Biochemist: The target is an acylphosphatase from Opitutae, and the binder is a nanobody.

Target: MADTDTFFLRVLFDGRVQGVGFRWSTLTVAKDFAITGFVKNLPDGKVELHAEGEEIVVRAFLEALRSKMALFVEGCQVVEERAPQRYEDFSIAY

Starting nanobody: QVQLQESGGGLVQPGGSLRLSCAASGLTYGLILMSWYRQAPGKERELVATTALTVNVTQYADSVKGRFTISRDNAKNTVSLQMNSLKPEDTAVYYCNLRLYKGRSSDDYWGQGTQVTVSS

Folding the sequences together gives this model.
């Protein structure tokens, strides 16, 4: 019943990450991975990412995104946890 | 159509080494994970190691960390498992798995298995 927790990443990206198509690039990359979550611009200029799914898939997604956006990202803070699934799809949040 | 062929199994003494290989053919575009699983008689199949093909991400079962190394040769579409410091508990049929993601769904492909026996 509530027997499967999923792997969850919360990521804060800093750098030149807003106004460069970061959120749409994230959505595009996410289409190739079996993950759920969201990507969102924050008022302080950072981008927040939530991604959940099978651990190896979520980690592969993050590495693919970081590689694609490497020219814009200056820093990346990652928090990991295992918890019940929270999201039904992957979307841009506002 | 995706096909997998394992090789490299055999009989080895405790403390020895073996290198397994898995050659893939029929690959299509998409996210691909390649993994080694193993199954001993009377036990459930368990994950041993995984690598993604397009990004530098690997994962190992705790029981093999520090002893086994998964690697890939993209030119040959081959994934290998270097197994060092082998123990009798590593005796199993080792299966290559390829998981191909198509959007939000995935398909698994399995090799036929190769026997690894560690016995003094």
């Amino acid at each position: 019943m509530a027997d499967t927790d999923t792997f969850f990443l919360r990521v804060l990206f800093d750098g030149r990450v807003q106004g460069v198509g970061f959120r749409w690039s994230t959505l595009t990359v996410a289409k190739d991975f079996a993950i759920t979550g969201f990507v969102k611009n924050l008022p302080d200029g950072k981008v927040e990412l939530h991604a959940e799914g099978e651990e190896i898939v979520v980690r592969a997604f993050l590495e693919a995104l970081r590689s694609k956006m490497a020219l814009f990202v200056e820093g990346c803070q990652v928090v990991e946890e295992r918890a019940p699934q929270r999201y039904e799809d992957f979307s841009i949040a506002y | 159509q995706v096909q997998l062929q394992e090789s490299g199994g055999g009989l080895v003494q405790p403390g020895g080494s073996l290198r397994l290989s898995c050659a893939a053919s029929g690959l299509t575009y998409g996210l691909i994970l390649m993994s080694w699983y193993r199954q001993a008689p009377g036990k459930e199949r368990e994950l041993v190691a995984t690598t993604a093909l397009t990004v530098n991400v690997t994962q190992y079962a705790d029981s093999v960390k520090g002893r086994f190394t998964i690697s890939r040769d993209n030119a040959k579409n081959t994934v290998s498992l270097q197994m060092n410091s082998l123990k009798p508990e590593d005796t199993a049929v080792y299966y290559c798995n390829l998981r191909l993601y198509k959007g939000r769904s995935s398909d698994d492909y399995w090799g036929q298995g190769t026997q690894v026996t560690v016995s003094s």

Where do they meet?

Structural biologist: Mainly along two target helices, around Ala30 to Asp32 and Glu55 to Ala64, and at the adjoining loop residues Phe33, Ala34, Ile35 and Glu54. Numbering is sequential along each chain, with no antibody scheme. All structures and binding changes here come from computer predictions, not measurements. Each round makes replacements in the best nanobody so far, called the reference, and is compared with it.

Biochemist: The binder's Leu31, in CDR1, rests on target Phe33. Would I regret ordering L31K?

Structural biologist: Probably; predicted binding gets far worse. No reliable pose emerges, but a charged lysine plausibly makes a poor substitute in a hydrophobic contact.

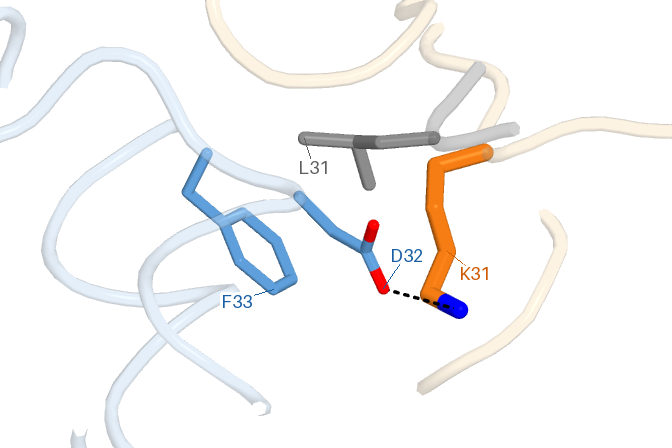
L31K beside target Asp32 and Phe33, with the old side chain gray, the new one orange and target residues blue. The close-ups each come from a single predicted structure, whose polar contacts are dashed; the description keeps to bonds found in a majority of the models.

Biochemist: L31E/R104Y changes that leucine and CDR3's Arg104, which hydrogen-bonds to the backbone of target Ile35. Does it lose affinity?

Structural biologist: Yes, predicted affinity falls sharply, and the pose is uncertain. Burying a charge or losing the hydrogen bond could each be responsible.

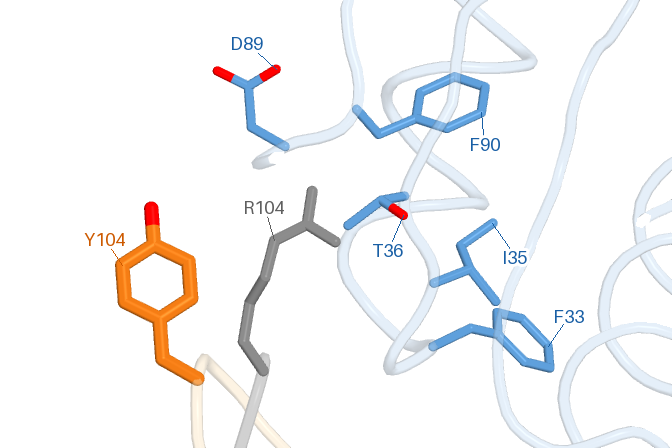
R104Y, laid onto the earlier design's pose, near target Phe33, Ile35, Thr36, Asp89 and Phe90.

Biochemist: Could L31F, at the same contact with target Phe33, boost binding?

Structural biologist: Yes, it is predicted to, and it becomes the reference. The ring keeps that contact and also reaches target Val57 and Ala60, probably covering the hydrophobic patch more fully.

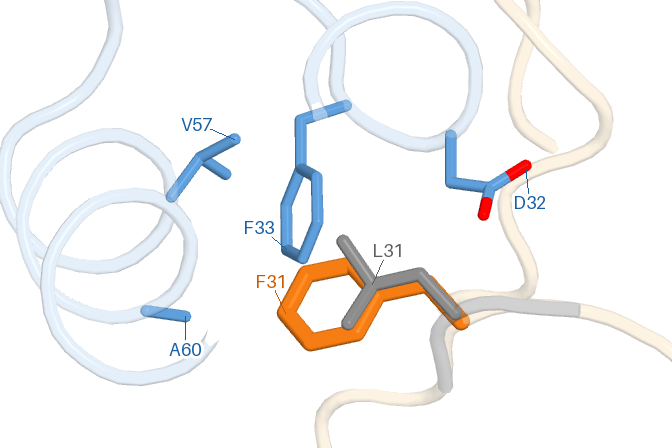
L31F with target Asp32, Phe33, Val57 and Ala60.

Biochemist: CDR2's Gln59 only grazes target Glu55 and Ile56. What does Q59L do to the interaction?

Structural biologist: It tightens the modelled interaction and is carried forward. Leucine settles against both residues, likely suiting the isoleucine and the glutamate's nonpolar stem.

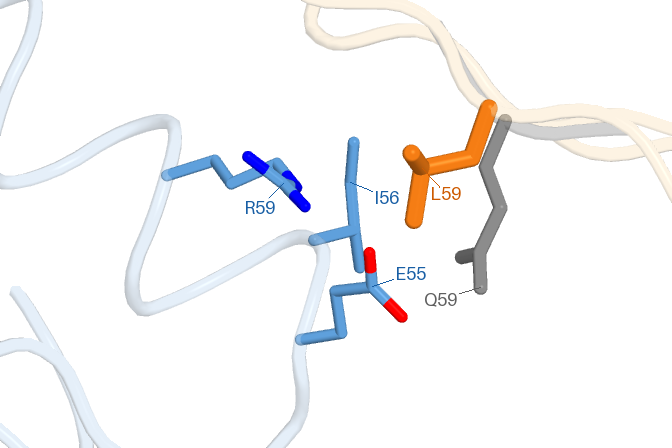
Q59L with target Glu55, Ile56 and Arg59.

Biochemist: CDR3's Gly103 skims target residues Lys31 through Ala34. Suppose I say G103Y impairs recognition. True?

Structural biologist: True, predicted recognition is impaired. Tyrosine leans on target Lys31, but the binder's Arg104 loses its hydrogen bond to target Ile35. The added bulk may shift the loop.

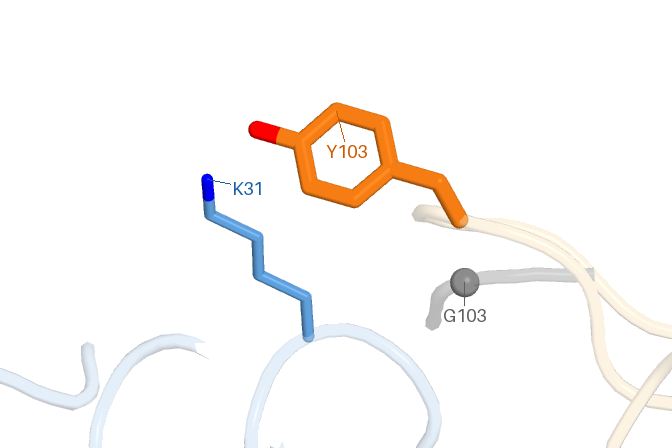
G103Y with target Lys31.

Biochemist: CDR1's Leu33 sits against target Ile56. True or false: L33Y costs some binding.

Structural biologist: True, computed binding drops. Tyrosine touches target Ile56 and Val57 and hydrogen-bonds to target Glu54, so the contacts alone don't explain the loss.

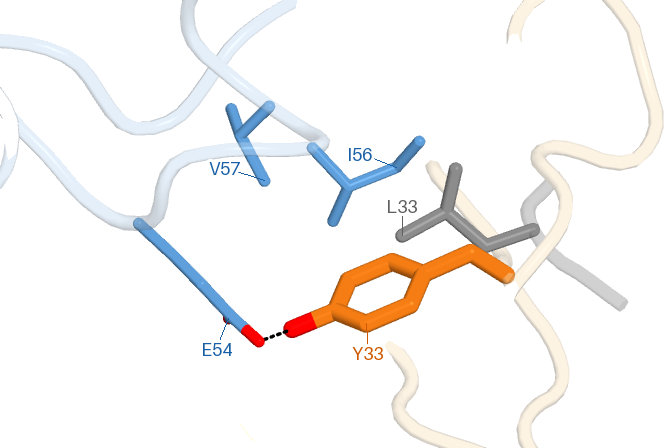
L33Y with target Glu54, Ile56 and Val57.

Biochemist: The binder's own Val57, in CDR2, nestles among target Ile56, Arg59, Ala60 and Glu63. Is V57Y an order I'd regret?

Structural biologist: Probably; binding is predicted to be much worse. There is no trustworthy pose to inspect, though the ring may be too large for a spot so close to the helix.

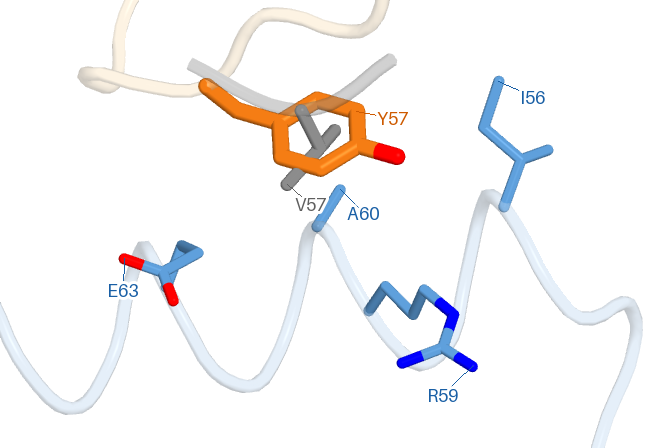
V57Y with target Ile56, Arg59, Ala60 and Glu63.

Biochemist: L33T/V57E replaces that valine and the binder leucine touching target Ile56. Does this variant lose affinity?

Structural biologist: Yes, modelled affinity declines. Threonine still touches target Ile56, while glutamate leaves that residue, keeps target Arg59 and Ala60, and lies near target Glu63. Repulsion between the glutamates is plausible, but neither replacement is tested alone.

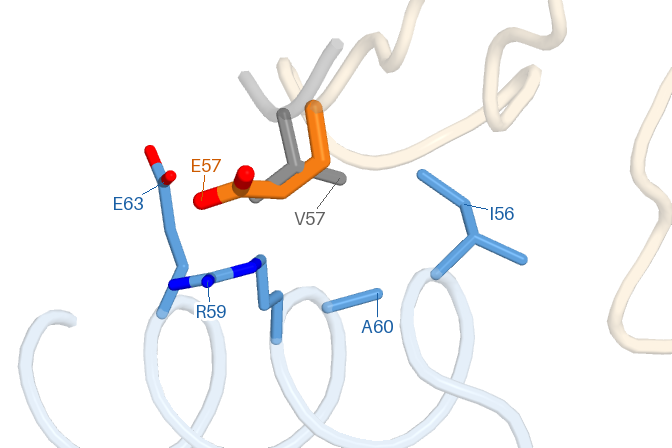
V57E with target Ile56, Arg59, Ala60 and Glu63.

Biochemist: In the reference, CDR2's Val55 contacts target Ala60 and Glu63. Could V55I strengthen binding?

Structural biologist: Yes, predicted binding improves, making this the reference. Isoleucine holds both contacts and adds target Phe33, so its extra carbon probably extends the hydrophobic packing. Elsewhere, the binder's Arg104 gains contact with target Ala34.

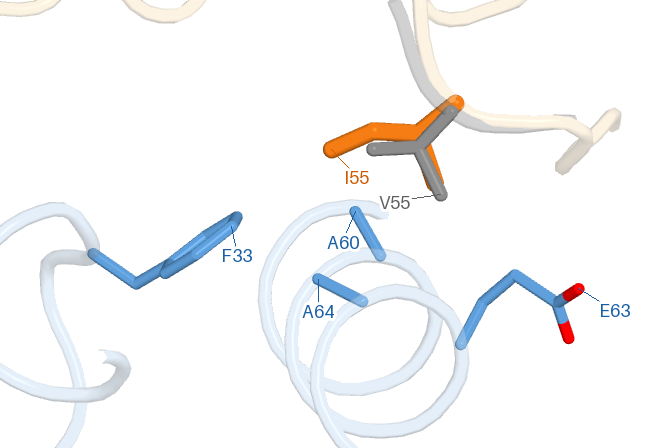
V55I with target Phe33, Ala60, Glu63 and Ala64.

Biochemist: Back to the binder's Leu33, against target Ile56. Tell me what L33S does.

Structural biologist: It greatly loosens the predicted interaction. Serine still meets target Ile56, but the binder's Arg104 loses its hold on target Ala34 and Ile35. Leucine's size and shape may help seat the wider interface.

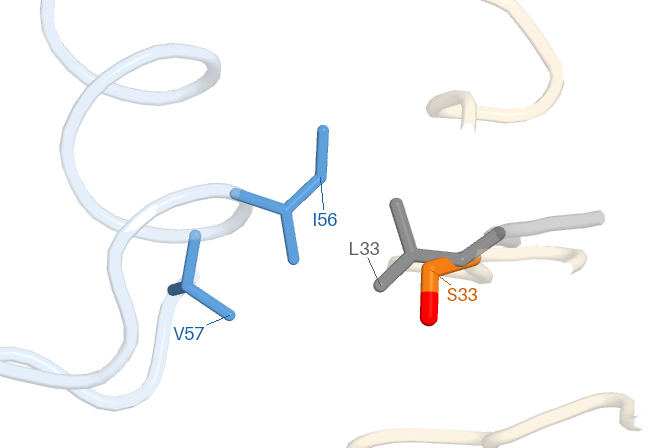
L33S with target Ile56 and Val57.

Biochemist: The binder's Gly103 brushes target Lys31 to Phe33, and its Arg104 holds target Ala34 and Ile35. G103L/R104E would impair recognition. True?

Structural biologist: True, and severely, in the prediction, with no dependable pose. Leucine may crowd the loop, or glutamate may fail because its side chain cannot donate arginine's hydrogen bond. This round can't separate them.

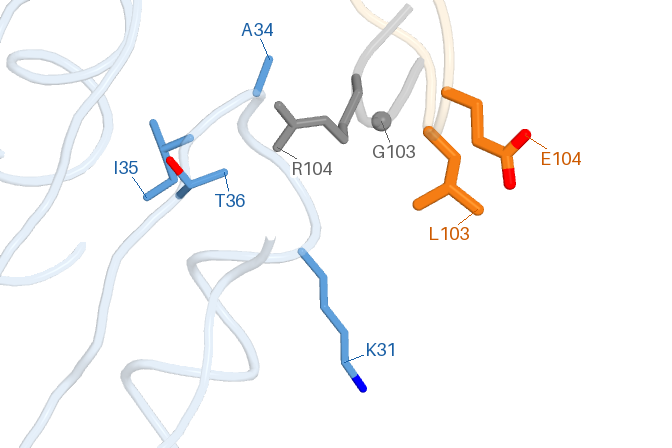
G103L/R104E, laid onto the earlier design's pose, near target Lys31, Ala34, Ile35 and Thr36.

Biochemist: The binder's Phe31 covers target Phe33, Val57 and Ala60. True or false: F31Y sacrifices binding.

Structural biologist: True, the computed loss is large. Tyrosine retains target Phe33 and Ala60 but loses target Val57. Its hydroxyl is probably unwelcome in that nonpolar patch.

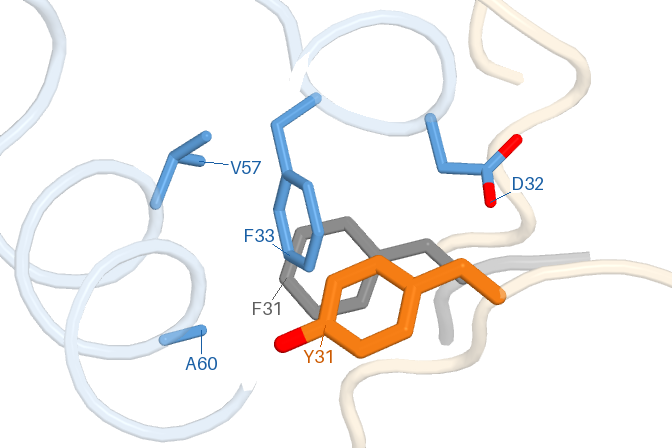
F31Y with target Asp32, Phe33, Val57 and Ala60.

Biochemist: CDR3's Arg99 forms a salt bridge with target Glu54. Would I be sorry to order R99Y?

Structural biologist: Probably; expected binding is far weaker, and the nanobody can't be placed with confidence. Removing the glutamate's positive partner is the likely cause.

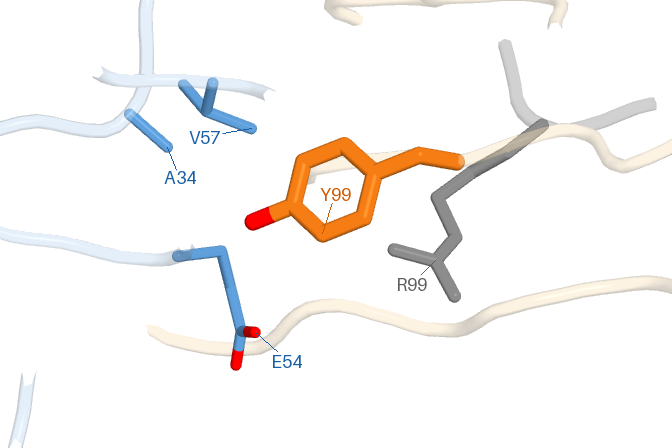
R99Y with target Ala34, Glu54 and Val57.

Biochemist: CDR2's Thr54 makes no consistent target contact, while CDR3's Tyr101 touches target Ala34 and Val57 and hydrogen-bonds to target Glu54. Does T54Y/Y101F lose affinity?

Structural biologist: No, it gains predicted affinity, and both replacements join the reference. The binder's Tyr54 finds no steady partner either, and its Phe101 keeps only target Val57. The contacts don't account for the gain, and neither replacement can be credited alone.

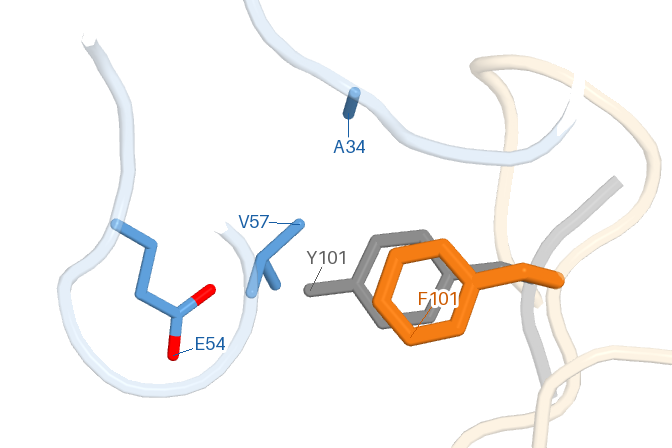
Y101F with target Ala34, Glu54 and Val57.

Biochemist: In this reference, the binder's Gly103 still lightly touches target Lys31 to Phe33. Could G103Y boost binding here?

Structural biologist: No, it is predicted to reduce binding greatly. Again tyrosine meets target Lys31 while the binder's Arg104 loses its bond to target Ile35, suggesting that glycine lets the loop position that arginine.

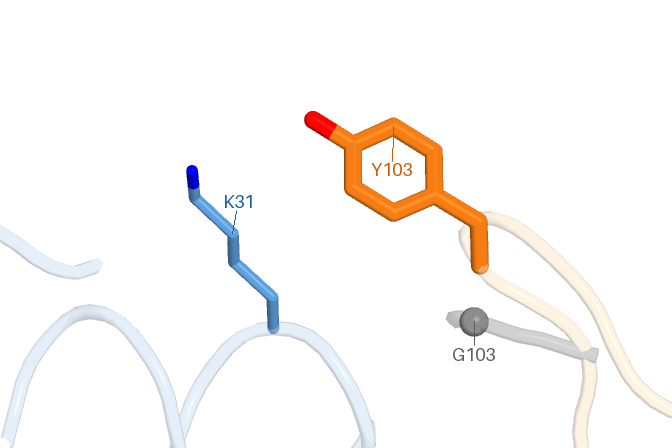
G103Y beside target Lys31.

Biochemist: CDR2's Thr50 lies against target Ile56. What does T50I do?

Structural biologist: Nothing notable; the modelled interaction holds, and the reference keeps threonine. Isoleucine touches the same residue, so extra hydrophobicity seems to add little here.

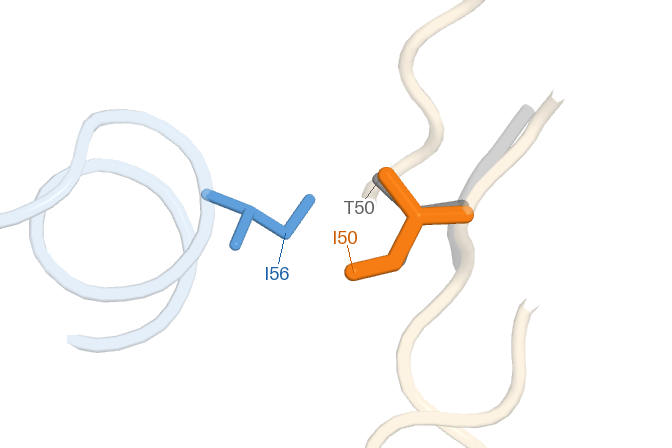
T50I with target Ile56.

Biochemist: R99K replaces the binder arginine paired with target Glu54. Is it true that recognition would suffer?

Structural biologist: True, predicted recognition weakens. Lysine keeps the charge but makes no lasting target contact. The bridge probably depends on arginine's longer reach and broad guanidinium group.

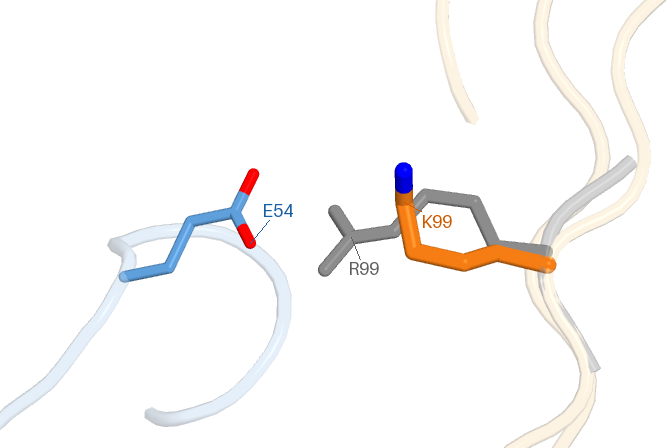
R99K with target Glu54.

Biochemist: The binder's Leu59 rests on target Glu55 and Ile56. True or false: reverting it with L59Q costs binding.

Structural biologist: True, computed binding falls. Glutamine touches both residues and even hydrogen-bonds to target Glu55, but that bond may not repay the cost of stripping water from the polar groups.

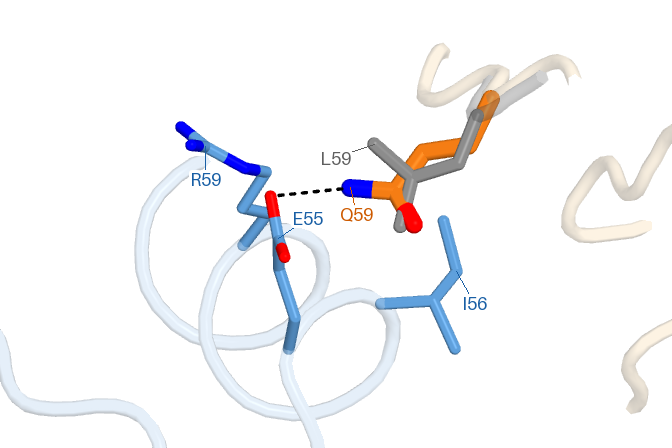
L59Q with target Glu55, Ile56 and Arg59.

Biochemist: Which design comes out best overall?

Structural biologist: The one carrying L31F/T54Y/V55I/Q59L/Y101F. It is predicted to bind far better than the start, with a confidently modelled interface.

Final nanobody: QVQLQESGGGLVQPGGSLRLSCAASGLTYGFILMSWYRQAPGKERELVATTALYINVTLYADSVKGRFTISRDNAKNTVSLQMNSLKPEDTAVYYCNLRLFKGRSSDDYWGQGTQVTVSS

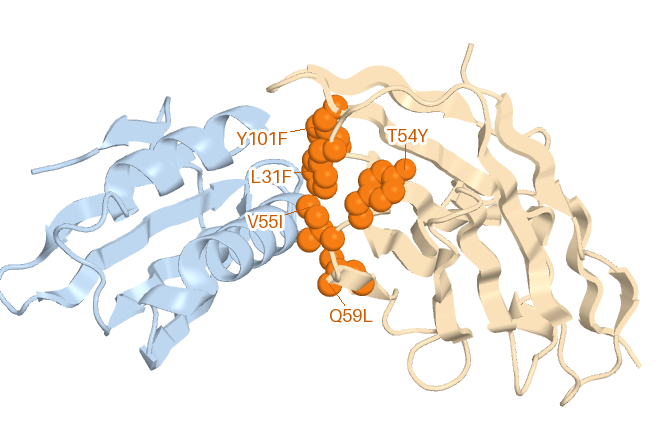
The whole final complex, with the target pale blue, the binder pale orange and side chains that differ from the start as orange spheres.

Biochemist: So what does this target want from a binder?

Structural biologist: The predictions favor well-fitted hydrophobic side chains. The binder's Phe31 and Ile55 cover the patch around target Phe33 and Ala60. Its Leu33, compact Val57 and Leu59 surround target Ile56, along with position 50, where threonine or isoleucine serves. They also favor two binder arginines: Arg99 for target Glu54, and Arg104, never replaced alone, for the backbone of target Ile35. The binder's Tyr54 and Phe101 are supported only as a pair.

On the binder, the predictions argue against a charge or hydroxyl at 31, serine or tyrosine at 33, tyrosine and possibly negative charge at 57, lysine or tyrosine at 99, and bulk in place of Gly103. They also disfavor trading the leucines at 33 and 59 for an extra hydrogen bond.